# Fitting a nanobody to the helices of a tetratricopeptide repeat protein

The chemical problem here is covering exposed aromatic and aliphatic side chains while accommodating the charged and polar groups around them. The target, a tetratricopeptide repeat protein from Bacteroidota, presents this mixture on a largely helical surface, and the binder is a nanobody. All structures and binding outcomes below come from computation, not experiment.

Target sequence: MTKLNLNPGDDQVLNNYAYFLSLEKRDLEKAREMAEKVVKKHPKNATYLDTYAWVLFQMGSYEEAFKYMDEALKHENEPSGVMLEHYGDILFHLGKISEAVTWWKKAEGSAEASDKLTQKIKDGKYHE

Starting nanobody: QVQLVESGGGSVQPGESLRLSCQASGRISSNSIMAWYRQAPGKQRELVARIISNGITDYGDSAWGRFTISRDNTRNTVYLQMTSLNVEDTAVYYCNGVPFSASSPYRFTEYWGRGTQVTVSS

Backbone model:
Amino acid sequence: MTKLNLNPGDDQVLNNYAYFLSLEKRDLEKAREMAEKVVKKHPKNATYLDTYAWVLFQMGSYEEAFKYMDEALKHENEPSGVMLEHYGDILFHLGKISEAVTWWKKAEGSAEASDKLTQKIKDGKYHE
Amino acid sequence: QVQLVESGGGSVQPGESLRLSCQASGRISSNSIMAWYRQAPGKQRELVARIISNGITDYGDSAWGRFTISRDNTRNTVYLQMTSLNVEDTAVYYCNGVPFSASSPYRFTEYWGRGTQVTVSS
């Protein structure tokens, strides 16, 4: 496996590719490594923290995903619908179903929220 | 708006080489993930190779060590160099592009070519 070579513009590319991999649920350890490097370099960037949290979520590391999503929300005054829905998804997998629904509802109407959001709210369950 | 057109497919004998090309038209940025997928009869489409805009590459298990993906941004073209071909490589090969938004990692559009047939037989 070839070692990744990072340039100043590469952080955004690495974050985007890590997020893409997390949606496919492929090469999740590679996605984790890329997202972690980006977050360590930019520890207050909400978008990068969200991606790292979501990679961790897809790996089943729900407590760590919660930690980094909490940090992401501290650095974003108006979180995107994606971040709000991710937080709900993480809360659901931590067994906090009522809180998950509350956060899913905050994502309603967002163009960036998943096509499963309405179903999650209606039946109080995670869908993918 | 964006079209991906594959070429270079054909019939070859085991052990031979082929080079596939994917010409992109329209506005596909140098930051896009470009990839080759293939689908053999009765099988699901599978990843062959990816190239990210900064030259980072990934290979599927079936391609590792035999295939090389490359990108010529001047010609807006992605290549797949295939060597040591065998019968299991018979498939339709599809070009795939995923342009990233510079402002948001959450918004991207996926484009597919129509495919090019590769047949490996004696």

Numbering runs sequentially along each chain, without an antibody numbering scheme. Each mutant is built on the current lead, initially the starting nanobody, and compared with it.

## CDR3 and the flanking CDR2 contacts

Pro105Glu replaces a CDR3 proline that rests on target Thr47. In terms of binding, it presumably makes the nanobody inferior to the current lead. The glutamate only grazes target Tyr19, the pose shifts, and binder Arg50 trades its salt bridge with target Glu24 for one with Asp27. A flexible, charged side chain probably cannot replace the compact ring.

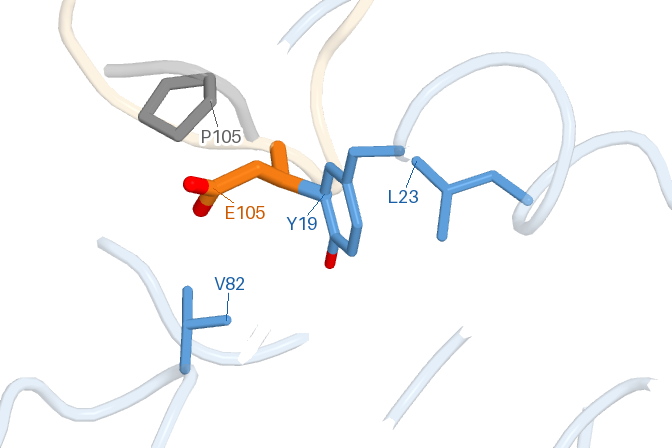
Pro105Glu near target Tyr19, Leu23 and Val82, with the old binder overlaid on the new pose; the old side chain is gray, the new one orange and target residues blue. In every panel, a dashed line is a polar contact in that particular model; the text counts only contacts that most of the models share.

Asp58Glu lengthens a CDR2 residue that hydrogen-bonds to target Tyr17 and forms a salt bridge with Lys30. With this change, the binder is expected to bind less tightly. Glu58 merely brushes target Lys30 and Met34 in a shifted pose. Since the charge is preserved, the extra methylene likely puts the carboxylate out of register with its partners.

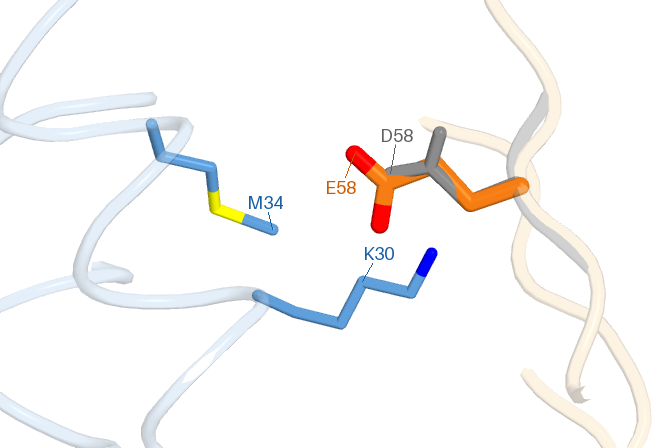
Asp58Glu beside target Lys30 and Met34, with the old binder overlaid on the new pose.

Ala102Ser adds a hydroxyl to a CDR3 residue whose backbone hydrogen-bonds to target Gln12. This mutant is predicted to bind about as tightly as the current lead, which stays in place. The pose moves and Ser102 makes no lasting contact, suggesting that the backbone bond is dispensable.

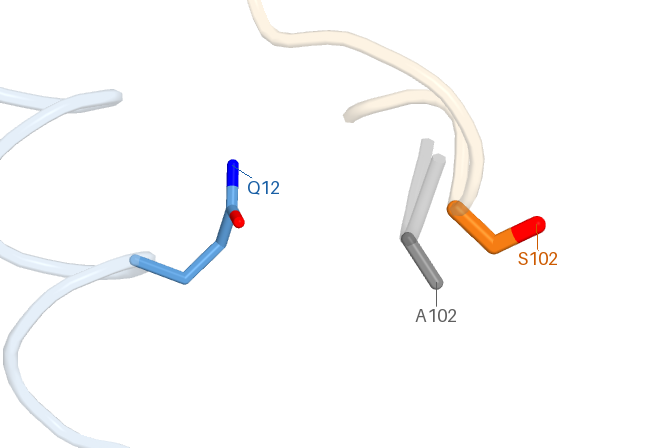
Ala102Ser with target Gln12.

Ile52Leu + Phe100Leu + Arg107Gly alters a CDR2 contact with target Tyr17, a CDR3 contact with Asn16 and a CDR3 salt bridge with Glu112. Compared with the current lead, the combination produces looser predicted binding. In the shifted pose, Leu52 makes only glancing contacts, Leu100 leans on target Val13 and Gly107 has no steady partner. Losing the salt bridge could contribute, but the three effects cannot be separated.

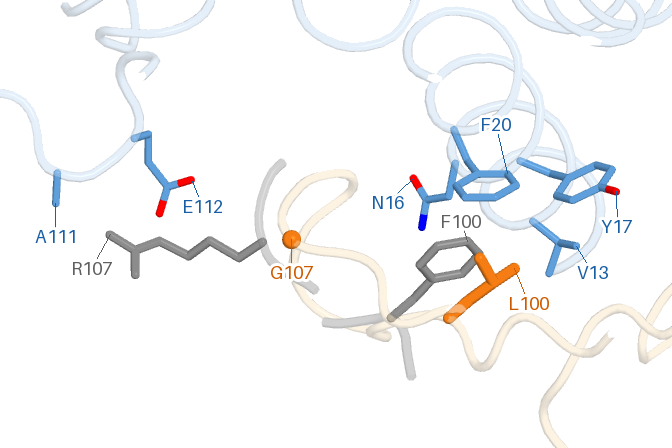
Phe100Leu and Arg107Gly with target Val13, Asn16, Tyr17, Phe20, Ala111 and Glu112.

Ser104Thr adds a methyl group to a CDR3 residue that skims target Glu112. Swapped in, the change boosts modelled binding, and this mutant becomes the current lead. Thr104 only brushes target Thr47. Elsewhere, binder Asn54 gains packing on target Val13, while binder Tyr106 loses its Tyr19 contact and its hydrogen bond to Asp50. These contacts offer no clear explanation, though a beta-branched residue might steady the loop.

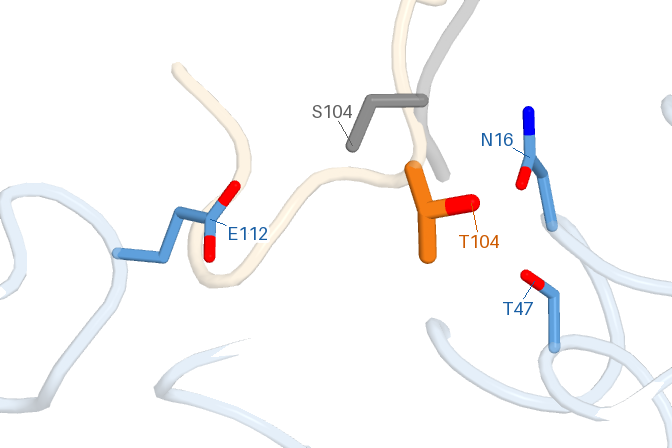
Ser104Thr with target Asn16, Thr47 and Glu112.

## Around the target's aromatic patch

Asp58Gly + Phe100Tyr + Phe108Tyr removes the carboxylate that engages target Tyr17 and Lys30 and adds hydroxyls to two CDR3 rings. Phe100 lies against target Val13, Asn16 and Tyr17, and Phe108 against Tyr19, Phe20 and Leu23. Together, the changes presumably make the binder far inferior to the current lead. No reliable pose emerges, so there are no new contacts to interpret and no single change can be blamed.

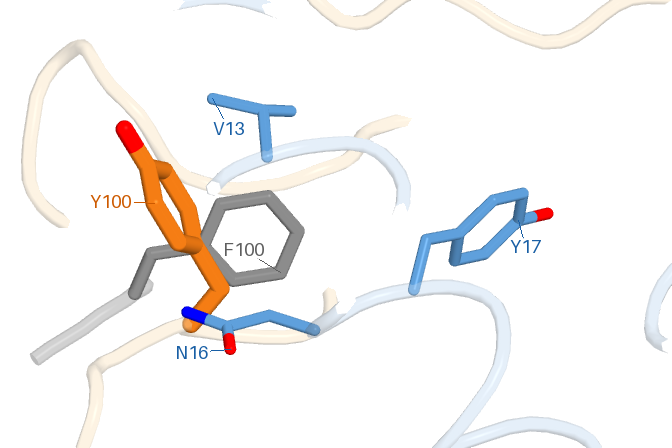
Phe100Tyr with target Val13, Asn16 and Tyr17.

Asn54Ala trims a CDR2 side chain that sits against target Val13. The binder is then expected to bind less tightly. Ala54 has no steady partner, and as the pose shifts, binder Ile33 leaves target Phe20 and binder Arg50 leaves Glu24. The asparagine probably helps hold this edge in position.

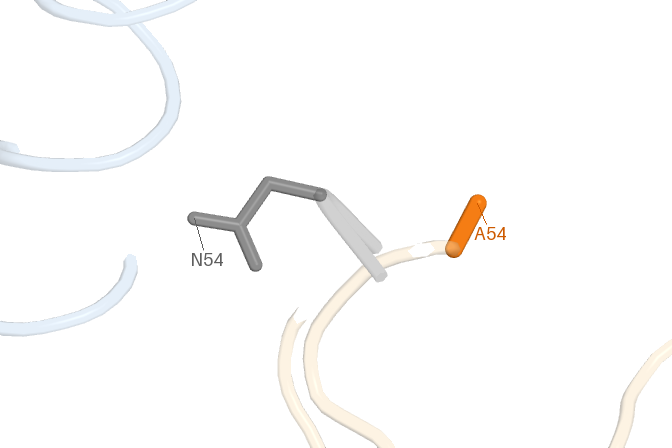
Asn54Ala with the old binder overlaid on the new pose and no target residue close enough to draw.

Phe108Val shrinks the CDR3 ring that spans target Tyr19, Phe20 and Leu23. This mutant is predicted to bind less tightly than the current lead. Valine reaches only Leu23, and binder Tyr106 regaining its bond to target Asp50 does not compensate. The patch seems to need a broad hydrophobic surface.

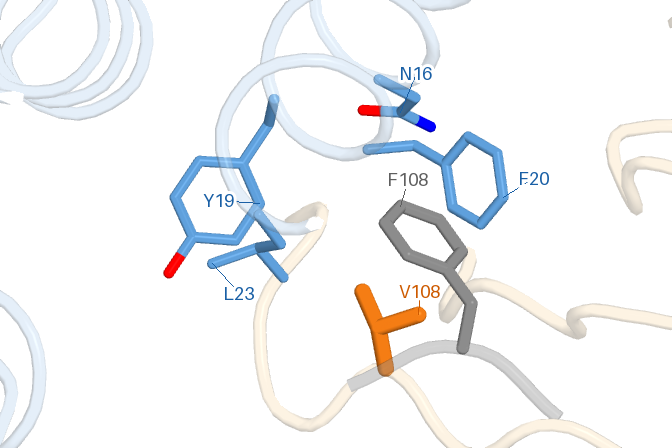
Phe108Val with target Asn16, Tyr19, Phe20 and Leu23.

Ser53Tyr enlarges a CDR2 residue in light contact with target Val13. Against the current lead, it produces looser computed binding. The tyrosine just grazes target Asp10, while the shifted pose loses binder Asn54's packing on Val13 and binder Asp58's hydrogen bond to Tyr17. The added bulk likely unsettles CDR2 without finding a pocket.

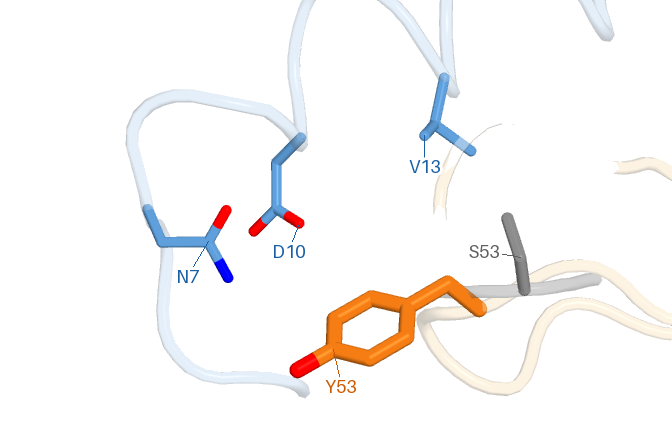
Ser53Tyr with target Asn7, Asp10 and Val13.

Ile56Met alters a CDR2 side chain that now scarcely reaches target Leu14. The change boosts predicted binding and is carried forward. Met56 settles against target Tyr17, plausibly because a longer, unbranched chain can bend toward a surface that isoleucine misses.

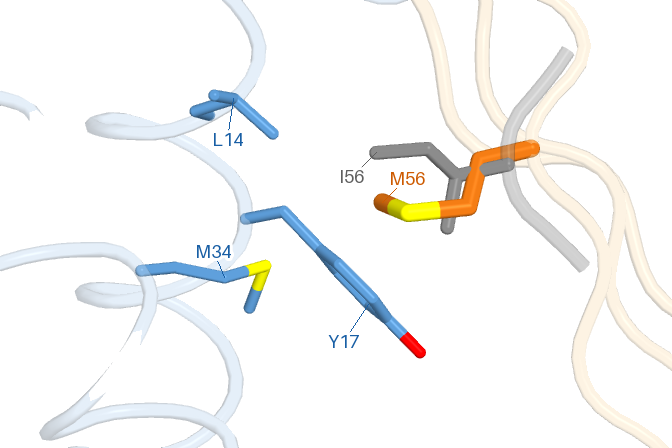
Ile56Met with target Leu14, Tyr17 and Met34.

## The loops along the Gln12 to Tyr17 helix

Ser32Asn + Pro99Ile + Ser103Asn replaces one CDR1 and two CDR3 residues, none in steady contact with the target. The trio presumably makes the binder superior to the current lead, and all three are kept. Asn103 lies against target Gln12 and makes a backbone hydrogen bond to it, while Asn32 and Ile99 still have no regular partner. The pose also shifts, bringing binder Asn31 and Pro105 onto target Asn16. The Gln12 contact may help, but so may altered loop shape.

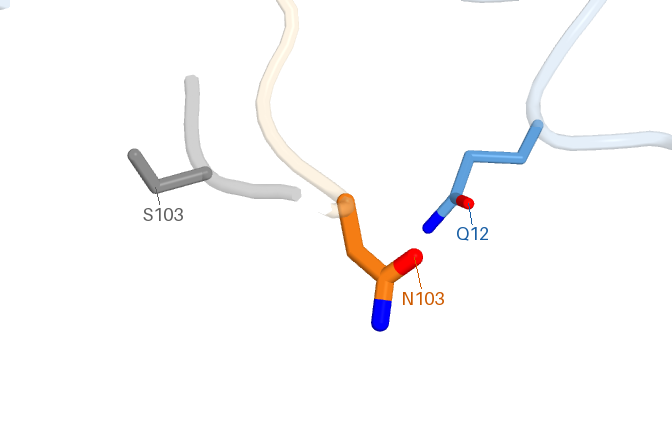
Ser103Asn beside target Gln12, with the old binder overlaid on the new pose.

Ile52Leu + Ala102Pro changes a CDR2 residue resting on target Tyr17 and a CDR3 residue that now lacks a steady contact. With this pair, the binder is expected to bind more tightly, and the mutant becomes the current lead. Leu52 covers both target Val13 and Tyr17, and binder Arg50 gains a hydrogen bond to Tyr17. Pro102 has no steady partner but may stiffen its loop. Leu52 also appeared in an earlier, less favorable mutant, so any benefit probably depends on context.

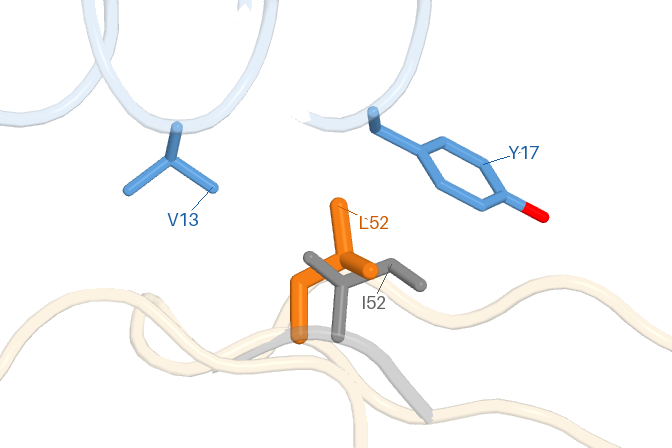
Ile52Leu with target Val13 and Tyr17.

Asn31Tyr + Leu52Ala + Asn103Asp alters a light CDR1 contact with target Gln12, Val13 and Asn16, the CDR2 packing on Val13 and Tyr17, and the CDR3 hydrogen bond to Gln12. This mutant is predicted to bind far less tightly than the current lead. The pose shifts, Tyr31 and Asp103 find no steady partners, and Ala52 hardly reaches Val13. Lost packing and lost hydrogen bonding may both contribute.

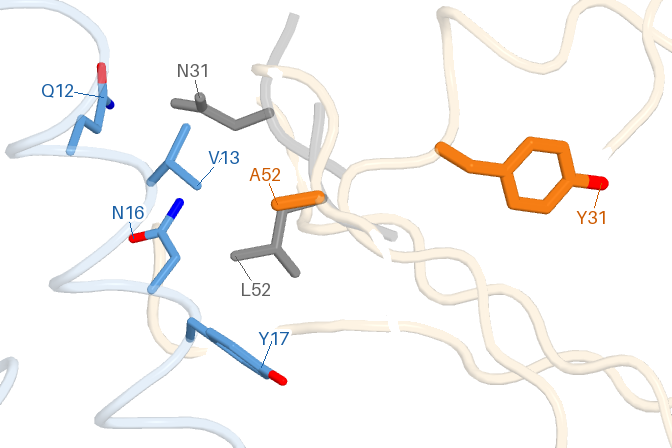
Leu52Ala and Asn31Tyr with target Gln12, Val13, Asn16 and Tyr17.

Pro105Ser replaces the CDR3 ring now nestled against target Asn16, Tyr19 and Thr47. Compared with the current lead, it produces looser modelled binding. Serine hydrogen-bonds to Asn16, but the ring's packing disappears, as does binder Asn103's bond to target Gln12. As with glutamate here, a polar group seems a poor trade for proline's shape and rigidity.

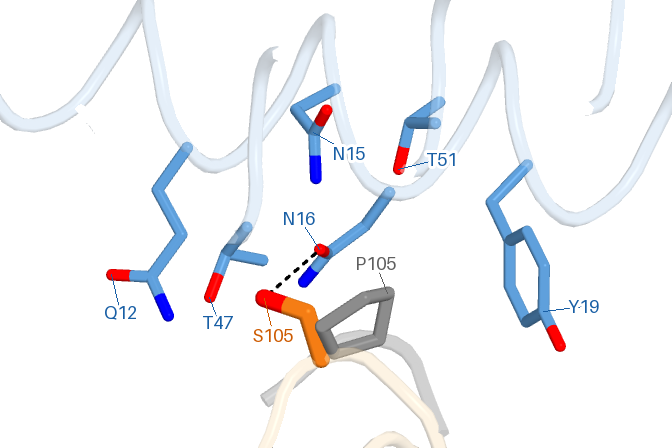
Pro105Ser with target Gln12, Asn15, Asn16, Tyr19, Thr47 and Thr51.

Leu52Ile + Phe100Leu restores the original CDR2 residue over target Val13 and Tyr17 and removes the CDR3 ring on Asn16. Swapped into the current lead, the pair severely impairs predicted binding. Ile52 retains only Tyr17, and although Leu100 still meets Asn16, the binder's hydrogen bonds from Asn54 to target Asp10 and from Asn103 to Gln12 vanish. Every mutant lacking Phe100 so far fares worse, which hints that the ring matters, though it is never changed alone.

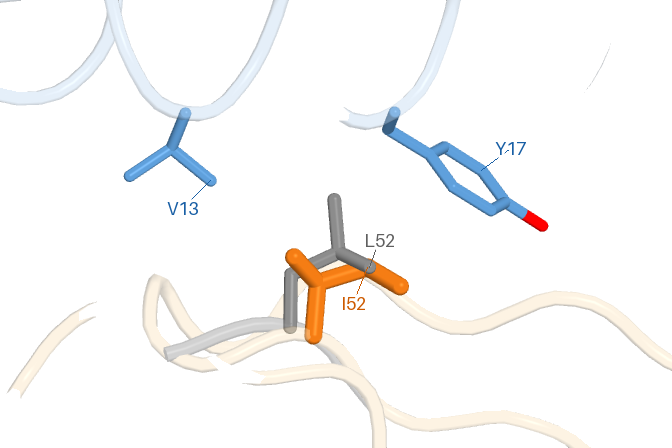
Leu52Ile with target Val13 and Tyr17.

Ile33Ala shortens the CDR1 side chain that bridges target Tyr17 and Phe20. It presumably makes the binder far inferior to the current lead. Alanine keeps only the Tyr17 contact, and binder Arg50, Asn54 and Asp58 lose polar bonds to target Glu24, Asp10 and Tyr17, respectively. Isoleucine likely fills space between the rings and keeps the surrounding network aligned.

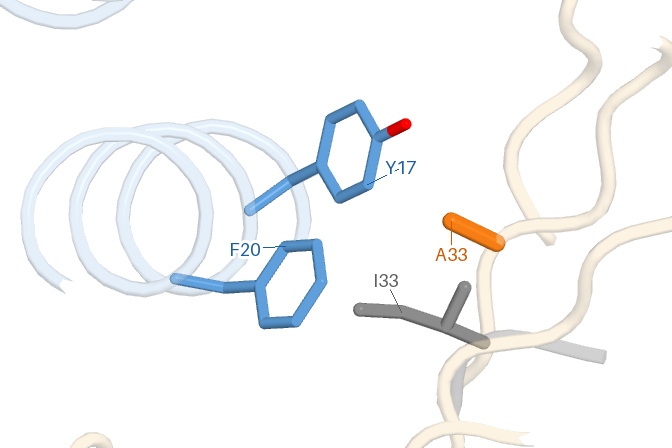
Ile33Ala with target Tyr17 and Phe20.

## The whole interface

The best design overall is the Ile52Leu + Ala102Pro mutant, which also carries Ser32Asn + Ile56Met + Pro99Ile + Ser103Asn + Ser104Thr. It is predicted to bind far more tightly than the starting nanobody, with a confidently modelled interface.

Final nanobody: QVQLVESGGGSVQPGESLRLSCQASGRISSNNIMAWYRQAPGKQRELVARILSNGMTDYGDSAWGRFTISRDNTRNTVYLQMTSLNVEDTAVYYCNGVIFSPNTPYRFTEYWGRGTQVTVSS

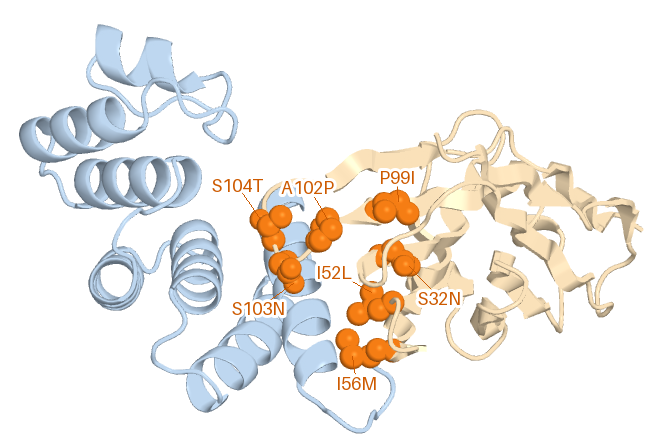
The whole final complex, with the target pale blue, the binder pale orange and side chains that differ from the start shown as orange spheres.

The predictions favor thorough hydrophobic coverage of target Tyr17 and Phe20. On the binder, that means a branched aliphatic residue like Ile33 between them, a broad ring like Phe108 across Phe20 and Leu23, and compact Pro105 against Asn16, Tyr19 and Thr47. Flexible Met56, which ends up on target Met1 and Leu14, is favored over isoleucine. Leu52 and Phe100 look worth keeping, though that evidence comes from combined changes.

Around this core, the models favor polar groups of the right length: binder Asp58 for target Tyr17 and Lys30, and Asn54 beside Asp10 and Val13. The best design also pairs binder Arg50 with target Glu24, Asn103 with Gln12, Tyr106 with Asp50 and Arg107 with Glu112, although none is tested alone. Within the binder, the predictions argue against shrinking Ile33, Asn54 or Phe108, lengthening Asp58, adding bulk at position 53, or trading Pro105 for a polar side chain.